Client: A glutamate on one helix of my target, a HEAT repeat domain-containing protein from a Candidatus Melainabacteria bacterium, faces both chains of my antibody Fv.
Target: MLNQKDEEIRKKISIELCENLVYRLNPLQKKETKIGALIAIKNLIKESKINDPILENCLIDAIIDNDVEIRLLIHQIIKEIANPHIIELLKIKLNNDETNDSVKKEIEELLHSF
Starting Fv: VH: EVQLQQSGPELVKPGASVKMSCKASGYTFTYYRIHWVKQKPGQGLEWIGYILPYYDYTKYNEKFKGKATLTSDKSSSTAYMELSSLTSEDSAVYYCARDFHFHYWGQGTLVTVSA VL: DIVMTQSPATLSVTPGDRVSLSCRASQSIENVLHWYRQKSHESPRLLIKYVAILMSGIPSRFSGSGSGSDFTLSINSVEPEDVGVYYCQNALNFPLTFGSGTKLEIK
What surrounds that glutamate?

Consultant: Numbering each chain sequentially, it is Glu19, met by heavy chain (HC) Arg33, Tyr50, Lys59 and Phe100 and by light chain (LC) Phe94. The HC also covers target Ile15, Pro53 and Ile54, while the LC reaches the loop from Asn26 to Leu28. All structures and binding effects here are computed, not measured.

Client: What happens with HC Y31I and Y32M?

Consultant: The modelled interface deteriorates sharply. HC Tyr31 originally touches target Pro53 and Asn57 and hydrogen-bonds to His85, while HC Tyr32 bonds to Asn57 and Asp61. Neither new side chain can make those bonds, but with no reliable placement of the antibody, the cause is uncertain.

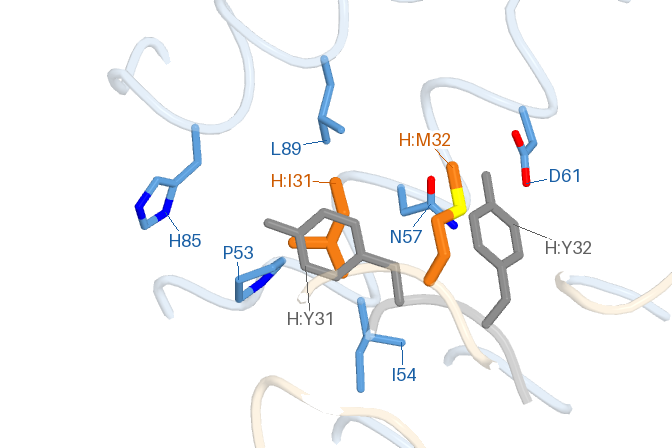
HC Y31I and Y32M near target Pro53, Asn57, Asp61 and His85, with old side chains gray, new ones orange and target residues blue. Dashes in these pictures mark polar contacts in a single prediction; the description keeps to bonds found in a majority of the models.

Client: And HC Y54M with Y55S?

Consultant: Predicted binding is greatly reduced. In the baseline, still the starting design, these tyrosines cover target Lys11, Ile15, Pro53 and Ile54, and HC Tyr55 bonds to Asp52. The mutant has no dependable pose, perhaps because it covers less of this largely nonpolar patch.

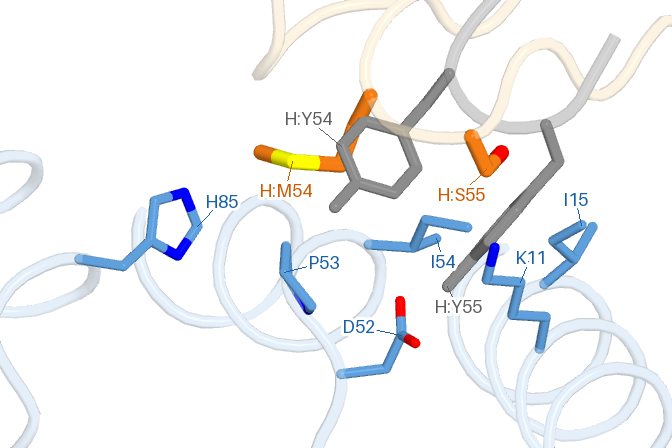
HC Y54M and Y55S beside target Lys11, Ile15, Asp52, Pro53 and Ile54.

Client: How about HC L52E with LC Y50S?

Consultant: Again the modelled interface deteriorates severely, leaving the pose unresolved. Glutamate puts charge where HC Leu52 meets target Ile15 and Ile54. Serine removes the LC tyrosine that lies against Asn26 and Pro27 and bonds to the Val22 backbone. Either could be costly.

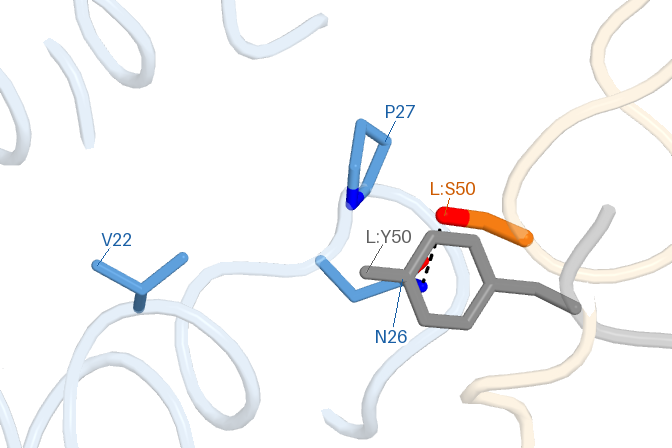
LC Y50S near target Val22, Asn26 and Pro27.

Client: What do HC R33T and Y54L do?

Consultant: Predicted binding is much reduced, and the docking is uncertain. Threonine cannot reproduce HC Arg33's salt bridge to target Glu19, and leucine replaces the ring against Pro53 and Ile54.

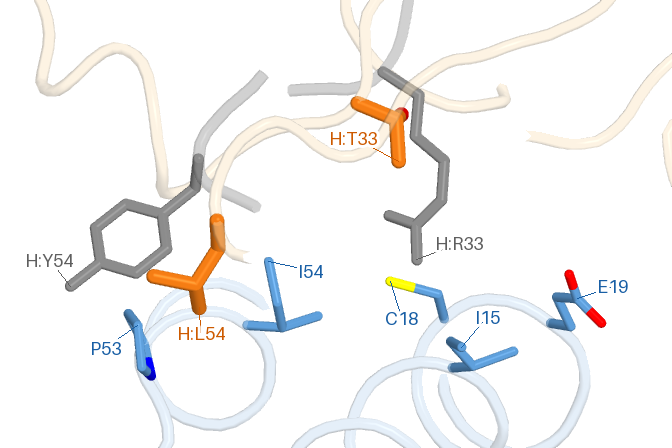
HC R33T and Y54L with target Glu19, Pro53 and Ile54.

Client: Suppose HC Y54M comes with LC F94L?

Consultant: The modelled interface deteriorates markedly. HC Met54 keeps target Pro53 and Ile54, and HC Tyr31 gains Leu89, but LC Leu94 loses phenylalanine's contact with Glu19. That loss may matter, though methionine could also be a poorer fit.

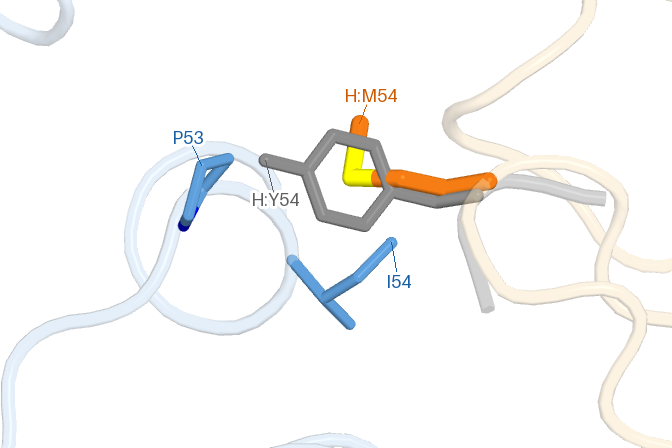
HC Y54M against target Pro53 and Ile54.

Client: What about HC T28I and Y31V?

Consultant: Predicted binding is improved, making this the baseline. HC Thr28 has no steady contact, whereas isoleucine reaches target Glu88, Leu89 and Ile92. HC Val31 gives up His85 but fits against Pro53, Ile54 and Asn57. Elsewhere HC His101 bonds to Glu98, although HC Asp99 sits near the like-charged Asp61. Added hydrophobic burial plausibly explains the gain.

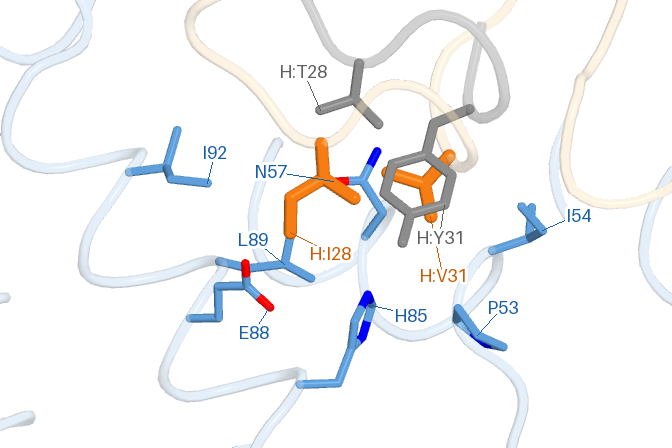
HC T28I and Y31V among target Pro53, Ile54, Asn57, Glu88, Leu89 and Ile92.

Client: And HC V31Q with Y32S?

Consultant: The modelled interface deteriorates. HC Gln31 recovers the bond to target His85 but leaves Ile54 and Asn57, and HC Ser32 loses Asn57 and Asp61. HC Ile28 also comes off its patch, suggesting that these loop positions depend on one another.

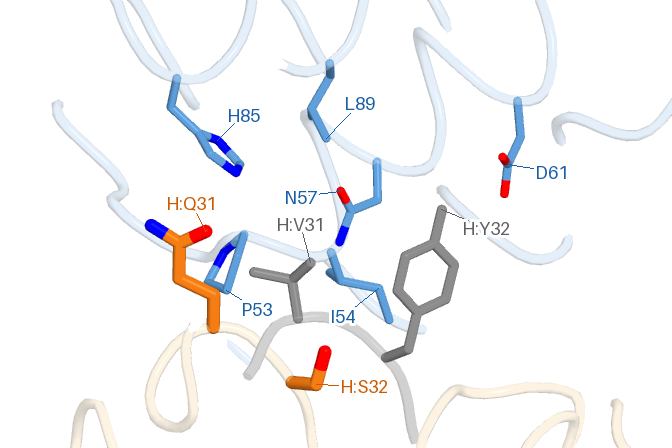
HC V31Q and Y32S near target Pro53, Asn57, Asp61 and His85.

Client: How do HC Y55F and LC Y50R fare?

Consultant: Predicted binding is reduced substantially, with no trustworthy pose to inspect. Phenylalanine lacks the hydroxyl available to bond with target Asp52, while arginine replaces a flat ring over Asn26, Pro27 and Leu28 with a flexible, charged group.

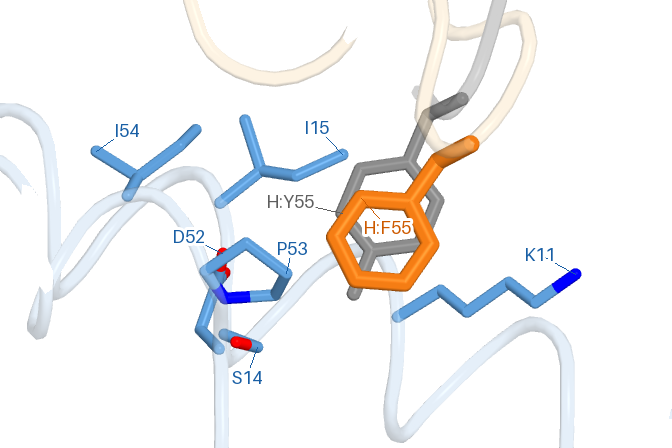
HC Y55F beside target Lys11, Ile15, Asp52 and Ile54.

Client: What comes of LC A52L and F94Y?

Consultant: The modelled interface improves, and both mutations join the baseline. LC Leu52 reaches target Leu28, which alanine does not. LC Tyr94 keeps the ring against Glu19 and adds a hydrogen bond to it. Either gain could offset LC Val32 losing Tyr23.

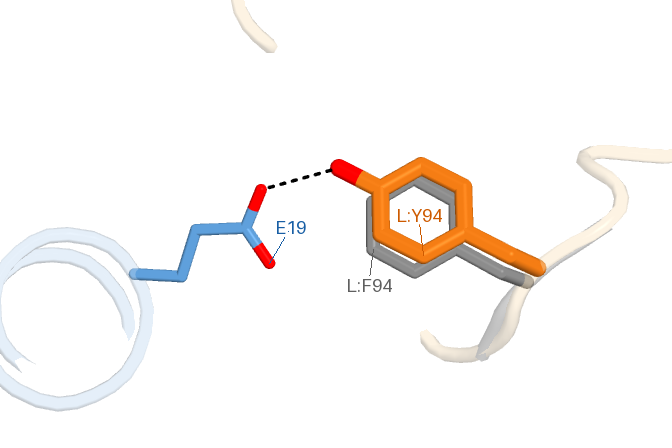
LC F94Y next to target Glu19.

Client: And LC N31R with Y50H?

Consultant: Predicted binding is reduced. LC Asn31 bonds to target Asn26 and contacts Leu28, but arginine only grazes Leu28. LC His50 bonds to Asn26 yet loses Pro27 and Leu28, so poorer coverage of the loop may be responsible.

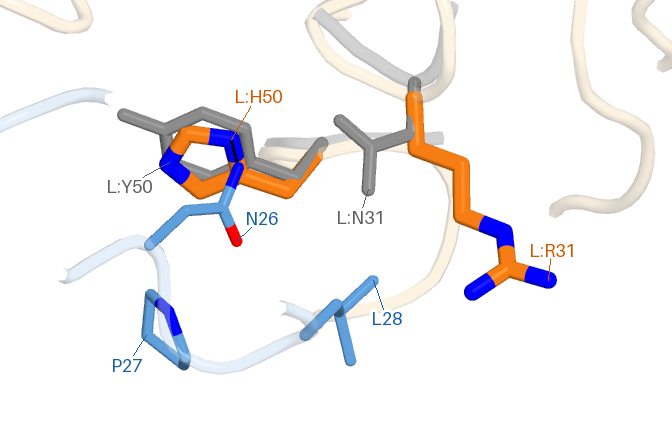
LC N31R and Y50H at target Asn26, Pro27 and Leu28.

Client: What about HC Y104N and LC I53H?

Consultant: Here the modelled interface deteriorates greatly. Unlike tyrosine, the shorter HC Asn104 makes no bonds to target Asn96 and Asp97, and HC His103 loses Asp97 and Glu98. LC His53 keeps Pro27 but drops Leu28, so contacts thin at both target loops.

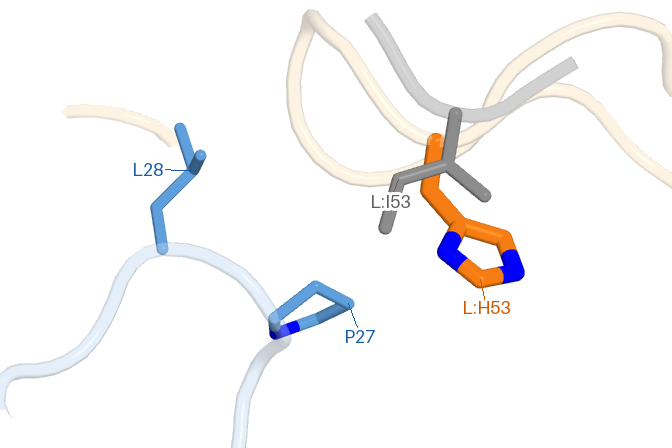
LC I53H beside target Pro27 and Leu28.

Client: How does HC Y32N with LC V51I compare?

Consultant: Predicted binding is improved, and this becomes the baseline. HC Asn32 keeps the hydrogen bond to target Asn57 while giving up Asp61. LC position 51 has no steady target contact before or after. The contacts do not explain the gain.

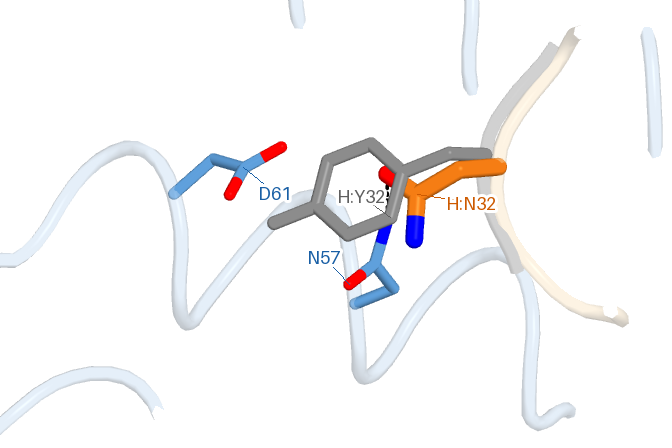
HC Y32N near target Asn57 and Asp61.

Client: And HC G26H with LC E30Q?

Consultant: The modelled interface deteriorates, with no evident change in contacts. HC position 26 still only brushes target Ile92, and LC Gln30 touches and bonds to Tyr23 as glutamate does. Lost glycine flexibility or lost charge might contribute.

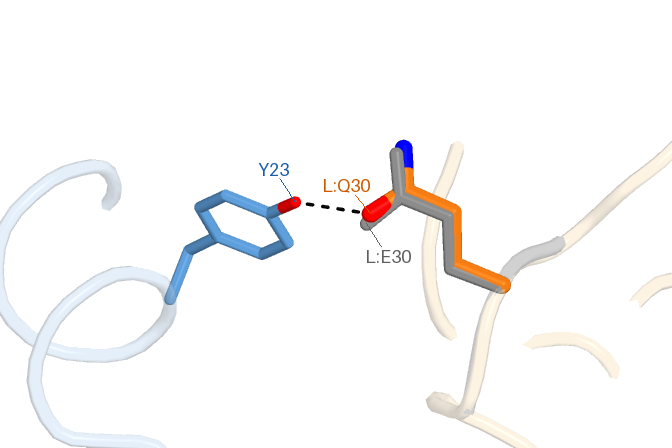
LC E30Q next to target Tyr23.

Client: What do HC Y54E and LC I53Q give?

Consultant: Predicted binding is reduced. HC Glu54 still meets target Pro53 and Ile54, but sets a charge against nonpolar side chains. LC positions 53 and 50 both lose Leu28, although LC Ile51 picks it up. Both mutations probably suit these hydrophobic surfaces less well.

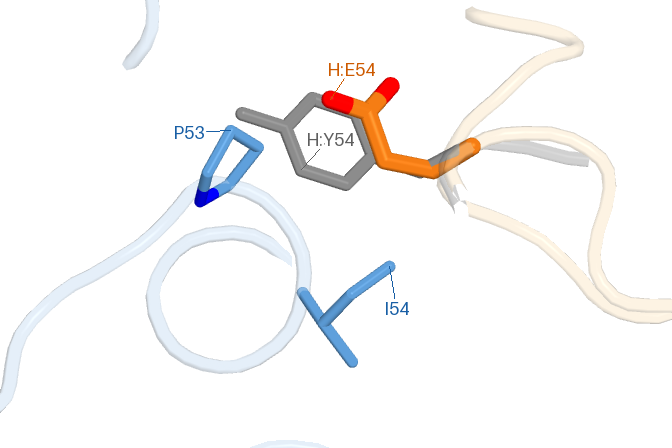
HC Y54E against target Pro53 and Ile54.

Client: What about HC Y27T with LC Y50R?

Consultant: The modelled interface deteriorates steeply. HC position 27 skims target Ile92 either way. LC Arg50 bonds to the backbone of Val22, Tyr23 and Leu25 but abandons Pro27 and Leu28, and the bonds from HC His101 to Glu98 and LC Glu30 to Tyr23 disappear. New hydrogen bonds need not compensate for lost contacts.

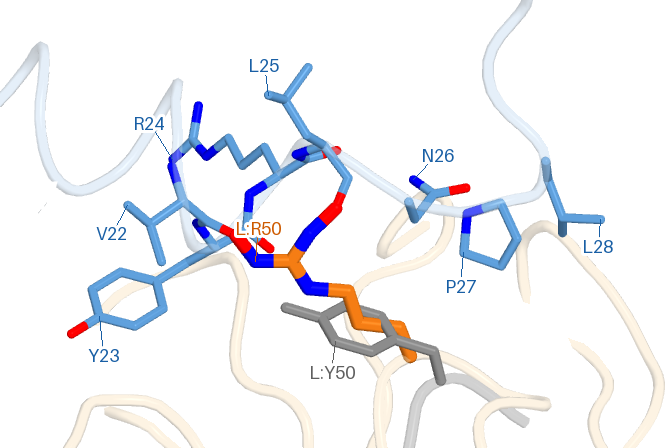
LC Y50R along target Val22, Tyr23, Leu25, Asn26, Pro27 and Leu28.

Client: And HC N32K with Y57L?

Consultant: Predicted binding is reduced, even though HC Lys32 keeps the bond to target Asn57 and adds a salt bridge to Asp61. HC Leu57 still touches Ile15, but HC Leu52 loses Ile15, HC Tyr55 loses Ser14, and LC Glu30 loses its Tyr23 bond. Those losses may outweigh the new charge pair.

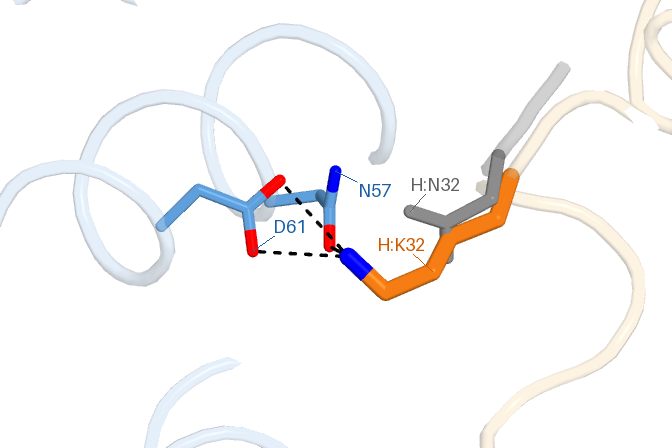
HC N32K near target Asn57 and Asp61.

Client: Which design comes out best?

Consultant: The one carrying HC T28I, Y31V and Y32N with LC V51I, A52L and F94Y. Its predicted binding is greatly improved over the start, and its interface is modelled with confidence.
Final Fv: VH: EVQLQQSGPELVKPGASVKMSCKASGYIFTVNRIHWVKQKPGQGLEWIGYILPYYDYTKYNEKFKGKATLTSDKSSSTAYMELSSLTSEDSAVYYCARDFHFHYWGQGTLVTVSA VL: DIVMTQSPATLSVTPGDRVSLSCRASQSIENVLHWYRQKSHESPRLLIKYILILMSGIPSRFSGSGSGSDFTLSINSVEPEDVGVYYCQNALNYPLTFGSGTKLEIK

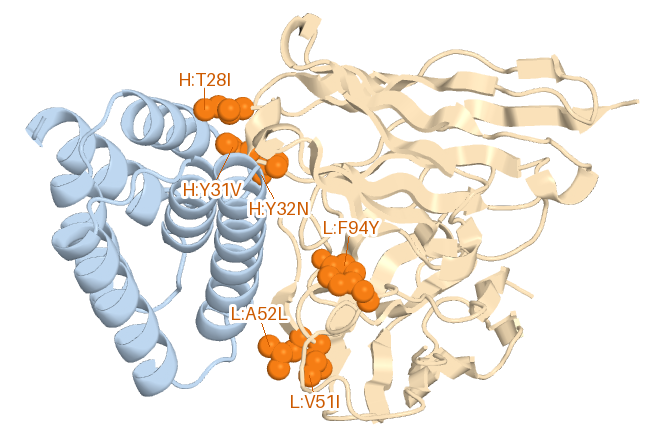
The final complex, with the target pale blue, the binder pale orange and side chains that differ from the start as orange spheres.

Client: So what does this target want from a binder?

Consultant: Mutations come in pairs, so individual preferences are inferences. The predictions favor surrounding target Glu19 with a positive charge at HC Arg33 and hydroxyls at HC Tyr50 and LC Tyr94. They favor nonpolar or aromatic cover on three patches: HC Val31, Leu52, Tyr54, Tyr55 and Tyr57 over Ile15, Pro53 and Ile54; HC Ile28 against Leu89 and Ile92; and LC Tyr50, Leu52 and Ile53 over Pro27 and Leu28. Hydrogen-bonding side chains complete the site, with HC Asn32 at target Asn57, LC Asn31 at Asn26, LC Glu30 at Tyr23, and HC His101, His103 and Tyr104 along Asn96 to Glu98.

The predictions argue against putting charged or small polar side chains on the hydrophobic patches, replacing HC Tyr54 or LC Tyr50, and gaining a hydrogen bond or salt bridge at the expense of nonpolar contact.